Client: A phenylalanine sits amid this site, on a strand running into a cluster of arginines. What suits such a surface?

The target is a bacterial AMP-binding protein: MKSPSEILPAAAQRYGDKVALIYGGRSFSFNELNDASDRIATALVDRGVRPGQTVSLFSQNRWEWLAAYHGALKAGAVVNPVNVMLTAEELAYVLSDCGSVALFRRCRAGPRRTCPGRAIT

The starting minibinder is: GNFSSFKVSDDHSVYMVKGMTPEILEYFDEIYDTGSKKILEEFRKKFKDNKRAKEIYKVLKREVDAN

Co-folded model of the target and the binder:
Amino acid sequence: MKSPSEILPAAAQRYGDKVALIYGGRSFSFNELNDASDRIATALVDRGVRPGQTVSLFSQNRWEWLAAYHGALKAGAVVNPVNVMLTAEELAYVLSDCGSVALFRRCRAGPRRTCPGRAIT
Amino acid sequence: GNFSSFKVSDDHSVYMVKGMTPEILEYFDEIYDTGSKKILEEFRKKFKDNKRAKEIYKVLKREVDAN
């Protein structure tokens, strides 16, 4: 039985540049999603995420969520999907209780157009 | 390099949150969400002796100042 971390790589091997999903009028191929997840996995490992540690996903299901999900799995992490309806206080306690080492989330809207940090896409 | 966050897309990032207490996480989330210089200064003063919080402050200040 294949592990969940092998699902996207296997799909990319089989389907390549075929369209895997469309979001916001933009298409993403299996290769593009797989490549994005590889970059996320590398970024997590480079920042000290070790196998068995928890990565929390606080975002609606979008292409970014899927890439982060598979990226965390490739890094050997346990994925903690978090209900997007949680308040900031509730989120903080969930992260502390899980011992999460990384948090994937949508950036706030405002005068800034992009999220902070080094781009990996 | 930068160990506190990385950008997945224009509107999604991953934040490194290891070792953050619930109180620090609430400040992080509030400052990030609002861009408030007032709350950022409150955070700096409250956690001035916390090594991890000093690292978080540098990231948050860069974010707030870029706004």

Consultant: The binder pairs a strand with that one and rests a helix alongside. All structures and binding changes here are computed predictions, not observations.

Client: Binder Pro22, in the first helix, touches target Ser96. Is the Pro22→Arg design a poorer binder than the start?

Consultant: No, it is predicted to bind better, and the mutation is kept. Arginine retains target Ser96 and reaches Tyr93, so its length probably helps.

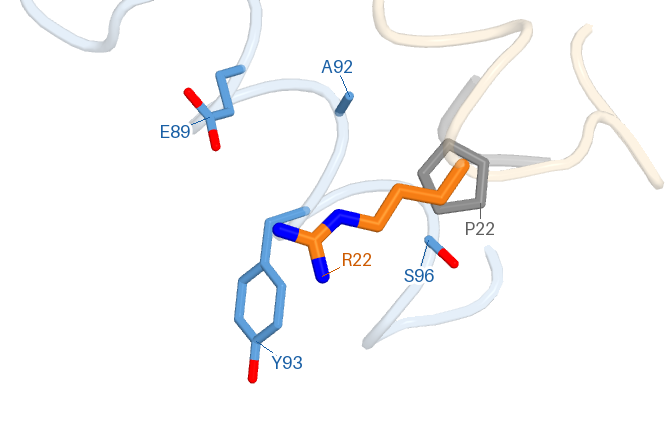
Pro22→Arg near target Tyr93 and Ser96, with the old side chain gray, the new orange and target residues blue. Dashes in these pictures mark polar contacts in a single prediction; a bond that most other predictions lack is treated as absent in the text.

Client: On the binder's first strand, Phe6 contacts target Ile40, Ala43, Leu44, Arg47 and Ile120, and Val8 contacts target Ile40, Glu64 and Phe104. Binder Ala66 has no steady partner. Following Phe6→Gln + Val8→Arg + Ala66→Phe, how does binding compare?

Consultant: It is predicted to be far worse than in the best design so far. The binder shifts, its Gln6 meets target Trp63, its Arg8 finds no steady contact and its Phe66 only grazes the target. Polar replacements probably suit this hydrophobic patch poorly.

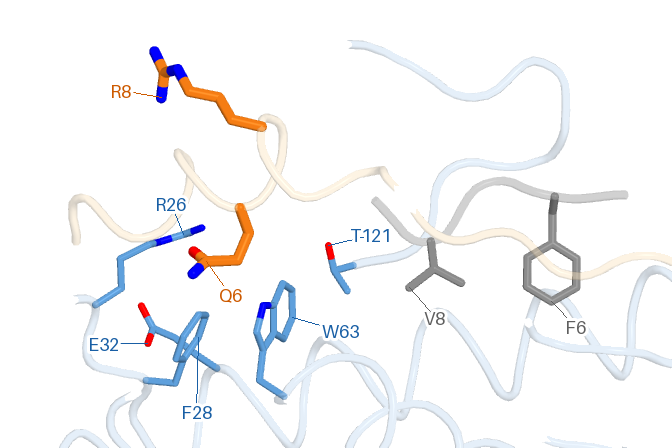
Phe6→Gln + Val8→Arg near target Trp63, with the old binder overlaid on the new pose.

Client: Binder Asp29 forms a salt bridge with target Arg105, and binder Ile31 brushes target Arg108. What happens with Phe6→Asp + Asp29→Met + Ile31→Val?

Consultant: Predicted binding decreases. The new aspartate pairs with target Arg47 and Arg118 but leaves Ile40, Ala43 and Leu44. Methionine loses the salt bridge, while valine changes little. Either loss could be responsible.

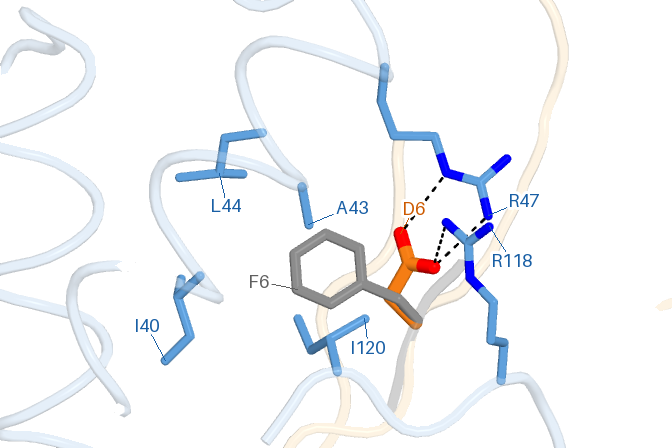
Phe6→Asp near target Ile40, Arg47 and Arg118.

Client: Binder Lys7 lies against target Cys115 and Ala119, and binder Arg22 against target Tyr93 and Ser96. Is Lys7→Tyr + Arg22→Leu + Ala66→Asp a poorer binder?

Consultant: Yes, it is predicted to be far poorer. It cannot be placed reliably on the target, so contacts offer no explanation.

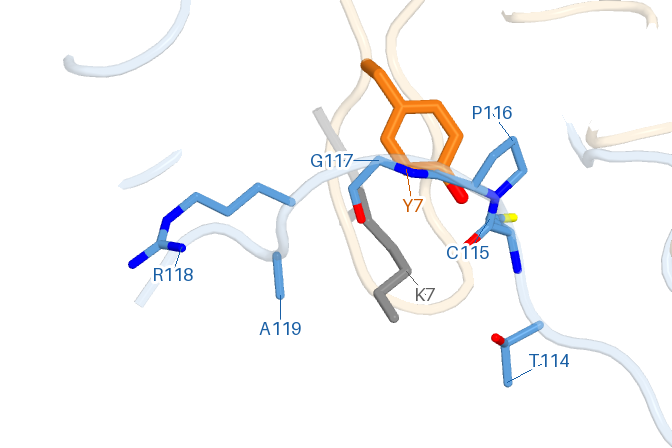
Lys7→Tyr overlaid on the earlier pose, near target Cys115 and Ala119.

Client: Binder loop residue Asp11 forms salt bridges with target Arg62 and Arg106; binder Ser4 and Phe28 graze target Arg47 and Leu103, respectively. How does Ser4→Pro + Asp11→Asn + Phe28→Ile compare?

Consultant: It binds worse in the model. Asparagine keeps a backbone bond to target Cys107, but both bridges and both glancing contacts vanish. The missing charge is a plausible cause, though not isolated.

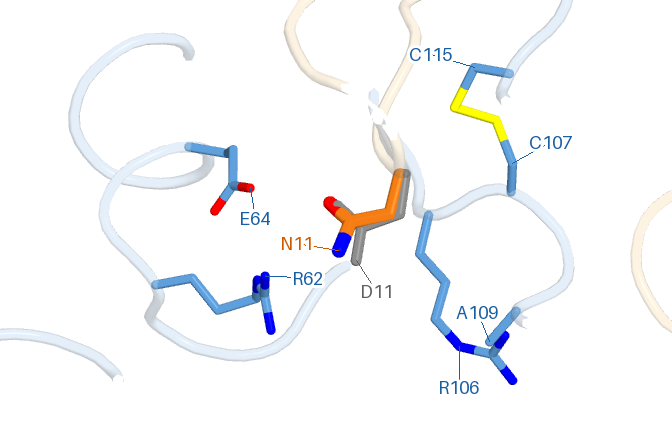
Asp11→Asn near target Arg62 and Arg106.

Client: Binder Thr34 makes a backbone hydrogen bond to target Arg108. What does Ser4→Val + Ile31→Leu + Thr34→Ile do to binding?

Consultant: It is expected to decrease. Isoleucine bonds to target Arg113 instead, and the other two make no lasting contact. Binder Asp10 also loses its backbone bond to target Cys115, which may contribute.

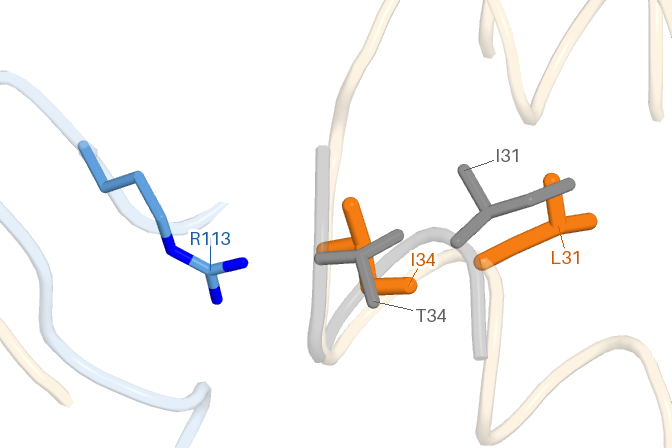
Ile31→Leu + Thr34→Ile near target Arg113, with the old binder overlaid on the new pose.

Client: Binder Ser13, on the second strand, pairs backbones with target Arg105 and touches Cys115. Is Ser13→Tyr a poorer binder?

Consultant: Yes, poorer by prediction. The ring adds packing against target Arg105, Arg106, Cys107 and Pro116, but binder Asp10, Val17 and Leu25 each lose a contact. Its bulk may disturb the wider fit.

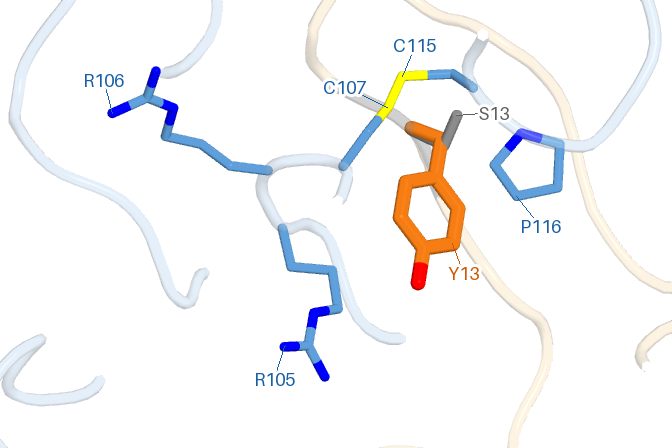
Ser13→Tyr near target Arg105, Cys115 and Pro116.

Client: Binder Tyr15 rests on target Arg105, and binder Asn67 skims target Arg108. Following Phe6→Ser + Tyr15→Thr + Asn67→Leu, how does the design compare?

Consultant: Modelled binding is far worse. Serine hydrogen-bonds to target Arg47 but abandons most of the hydrophobic patch, and threonine loses the Arg105 packing. Leucine's contact with target Arg108 apparently cannot offset removing both rings.

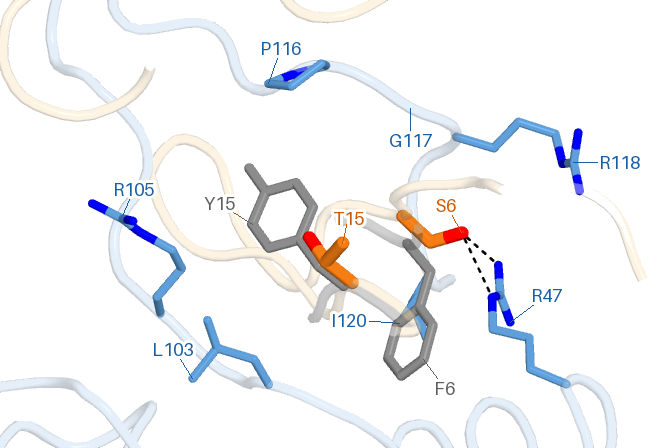
Phe6→Ser + Tyr15→Thr near target Arg47, Arg105 and Ile120.

Client: Binder Tyr32, in the first helix, leans on target Arg105. What happens with Tyr32→Leu?

Consultant: Predicted binding increases greatly, making this the best design so far. Leucine keeps that contact and gains a backbone hydrogen bond with target Ala109. The smaller side chain may let the backbones approach.

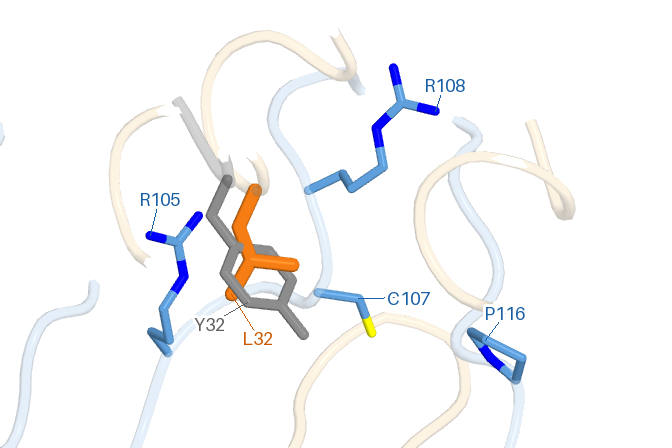
Tyr32→Leu near target Arg105 and Cys107.

Client: Binder Glu26 touches target Ala88 and the like-charged Glu89. Is Glu26→Lys a poorer binder?

Consultant: No, it is predicted to be equivalent, and is not kept. Lysine touches the same residues, suggesting the repulsion costs little.

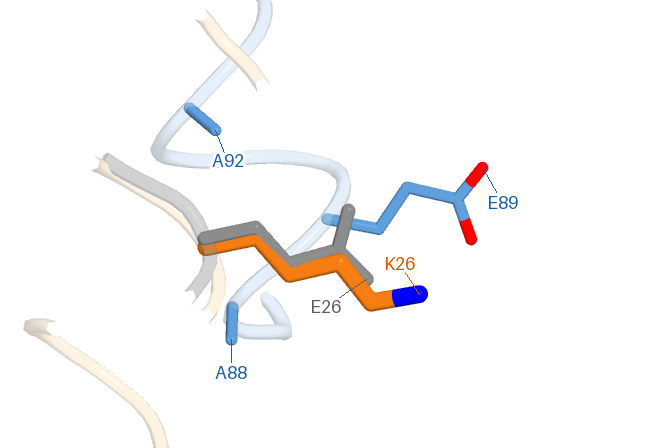
Glu26→Lys near target Ala88 and Glu89.

Client: Binder His12 hydrogen-bonds to target Ser59 amid Arg62, Glu64, Phe104, Arg105 and Arg106; binder Glu63 touches target Cys107. How does Phe6→Leu + His12→Glu + Glu63→Met compare?

Consultant: It is computed to bind worse. Leucine loses target Leu44 and Arg47, glutamate keeps the Ser59 bond but sits against acidic Glu64, and methionine moves to target Pro116. Reduced packing or repulsion could explain it.

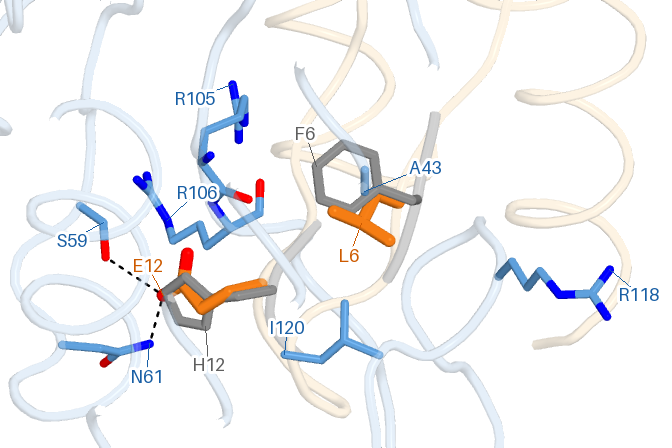
Phe6→Leu + His12→Glu near target Ala43, Ser59 and Arg106.

Client: In the best design so far, binder Lys7 has no stable target contact. What happens with Lys7→Pro?

Consultant: Predicted binding stays put, and lysine remains. Proline also lacks a partner, so there is probably little to lose.

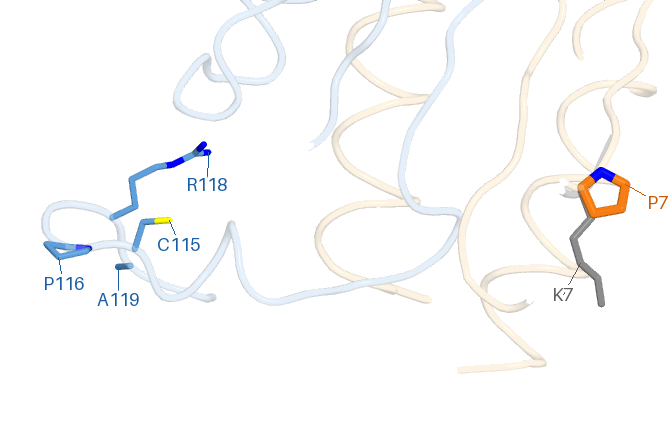
Lys7→Pro near target Cys115 and Arg118.

Client: Binder Ser4 still grazes target Arg47, while binder Glu26 and Asp29 meet target Glu89 and Arg105. Is Ser4→Gln + Glu26→Lys + Asp29→Asn a poorer binder?

Consultant: No, it is predicted to be better, and all three carry forward. Glutamine packs against target Arg47, lysine touches Glu89, and asparagine hydrogen-bonds to Arg105. Binder Lys7 also engages target Gly117 and Arg118. Glu26→Lys alone is neutral, so the other mutations or the combination probably matter.

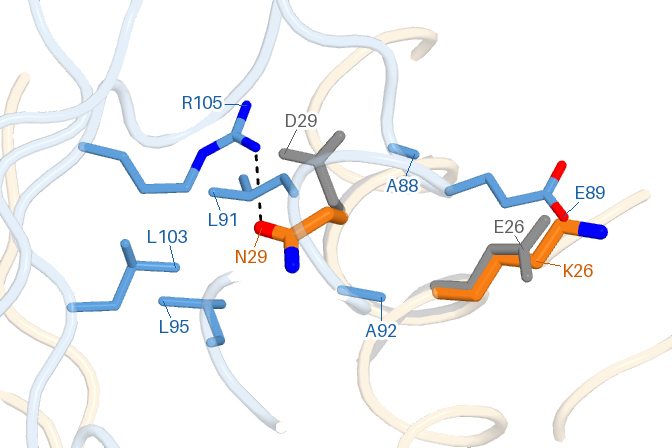
Glu26→Lys + Asp29→Asn near target Glu89 and Arg105.

Client: Binder Leu25 sits against the target helix at Ala92, Leu95 and Ser96. Following Leu25→Phe, how does binding compare?

Consultant: It is comparable in the model, so leucine stays. The ring covers the same residues, apparently adding little.

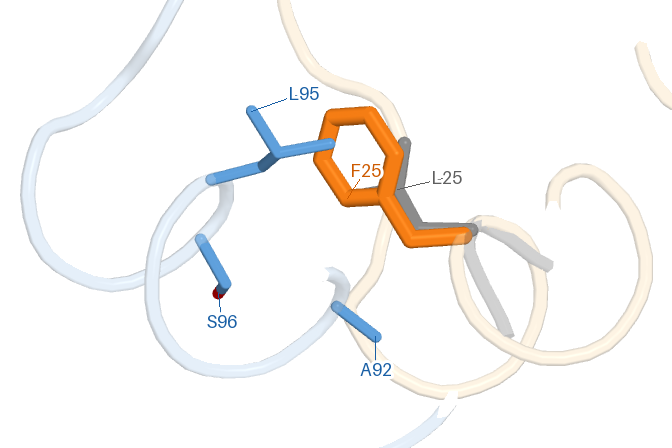
Leu25→Phe near target Ala92, Leu95 and Ser96.

Client: The binder's terminal Asn67 now hydrogen-bonds to target Arg108. What happens with Asn67→Gln?

Consultant: Predicted binding holds about level, and asparagine stays. Glutamine touches that arginine without the bond, which therefore seems dispensable.

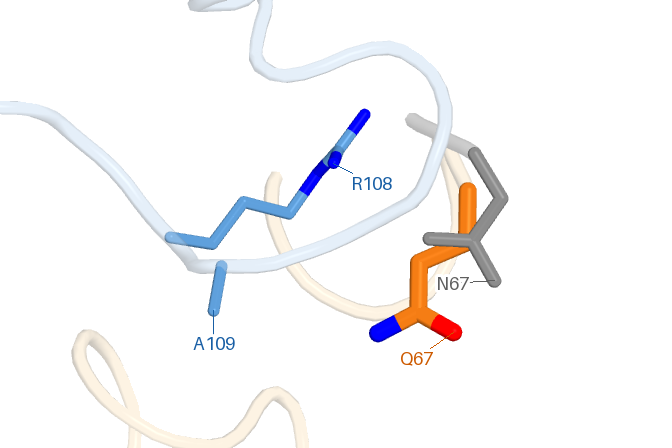
Asn67→Gln near target Arg108 and Ala109.

Client: Binder Lys7 now hydrogen-bonds to the backbone of target Cys115 and Gly117. Is Lys7→Ile a poorer binder?

Consultant: No, it is modelled as equivalent, and is not kept. Isoleucine loses those bonds but retains packing against target Arg118 and Ala119 and backbone pairing with Ile120, which may suffice.

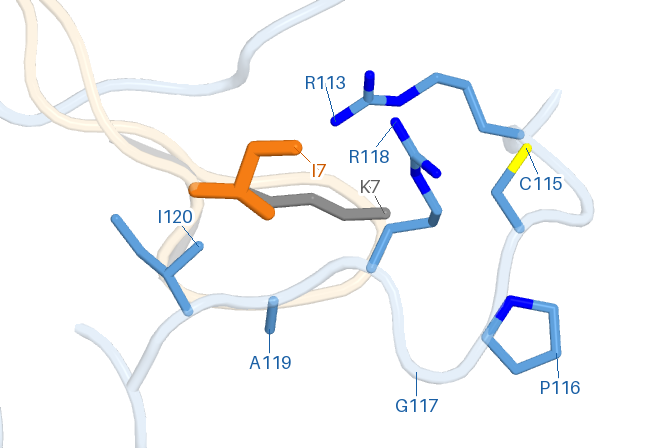
Lys7→Ile near target Arg118, Ala119 and Ile120.

Client: Which design is best overall?

Consultant: The one with Ser4→Gln + Pro22→Arg + Glu26→Lys + Asp29→Asn + Tyr32→Leu, predicted to bind far better than the start, with a confidently modelled interface: GNFQSFKVSDDHSVYMVKGMTREILKYFNEILDTGSKKILEEFRKKFKDNKRAKEIYKVLKREVDAN

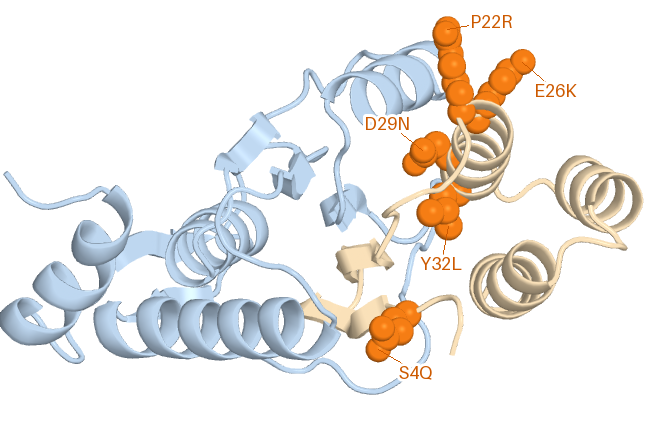
The final complex, with the target pale blue, the binder pale orange and mutated side chains as orange spheres.

Client: So what does this target want from a binder?

Consultant: The predictions favor backbone pairing with target Val101, Leu103 and Arg105, with binder Phe6 and Val8 covering the hydrophobic patch around target Ile40 and Phe104. They also favor keeping the binder's acidic Asp11 near the arginines and its rings at His12 and Tyr15, though the evidence for all five side chains comes from combined mutations.

On the binder helix, leucine at 32 and arginine at 22 have the clearest support; binder Gln4, Lys26 and Asn29 are supported only as a set. Binder positions 7, 25 and 67 tolerate the single mutations tried. The predictions argue against a bulky ring at 13 and, less directly, against polar replacements at 6 and 8.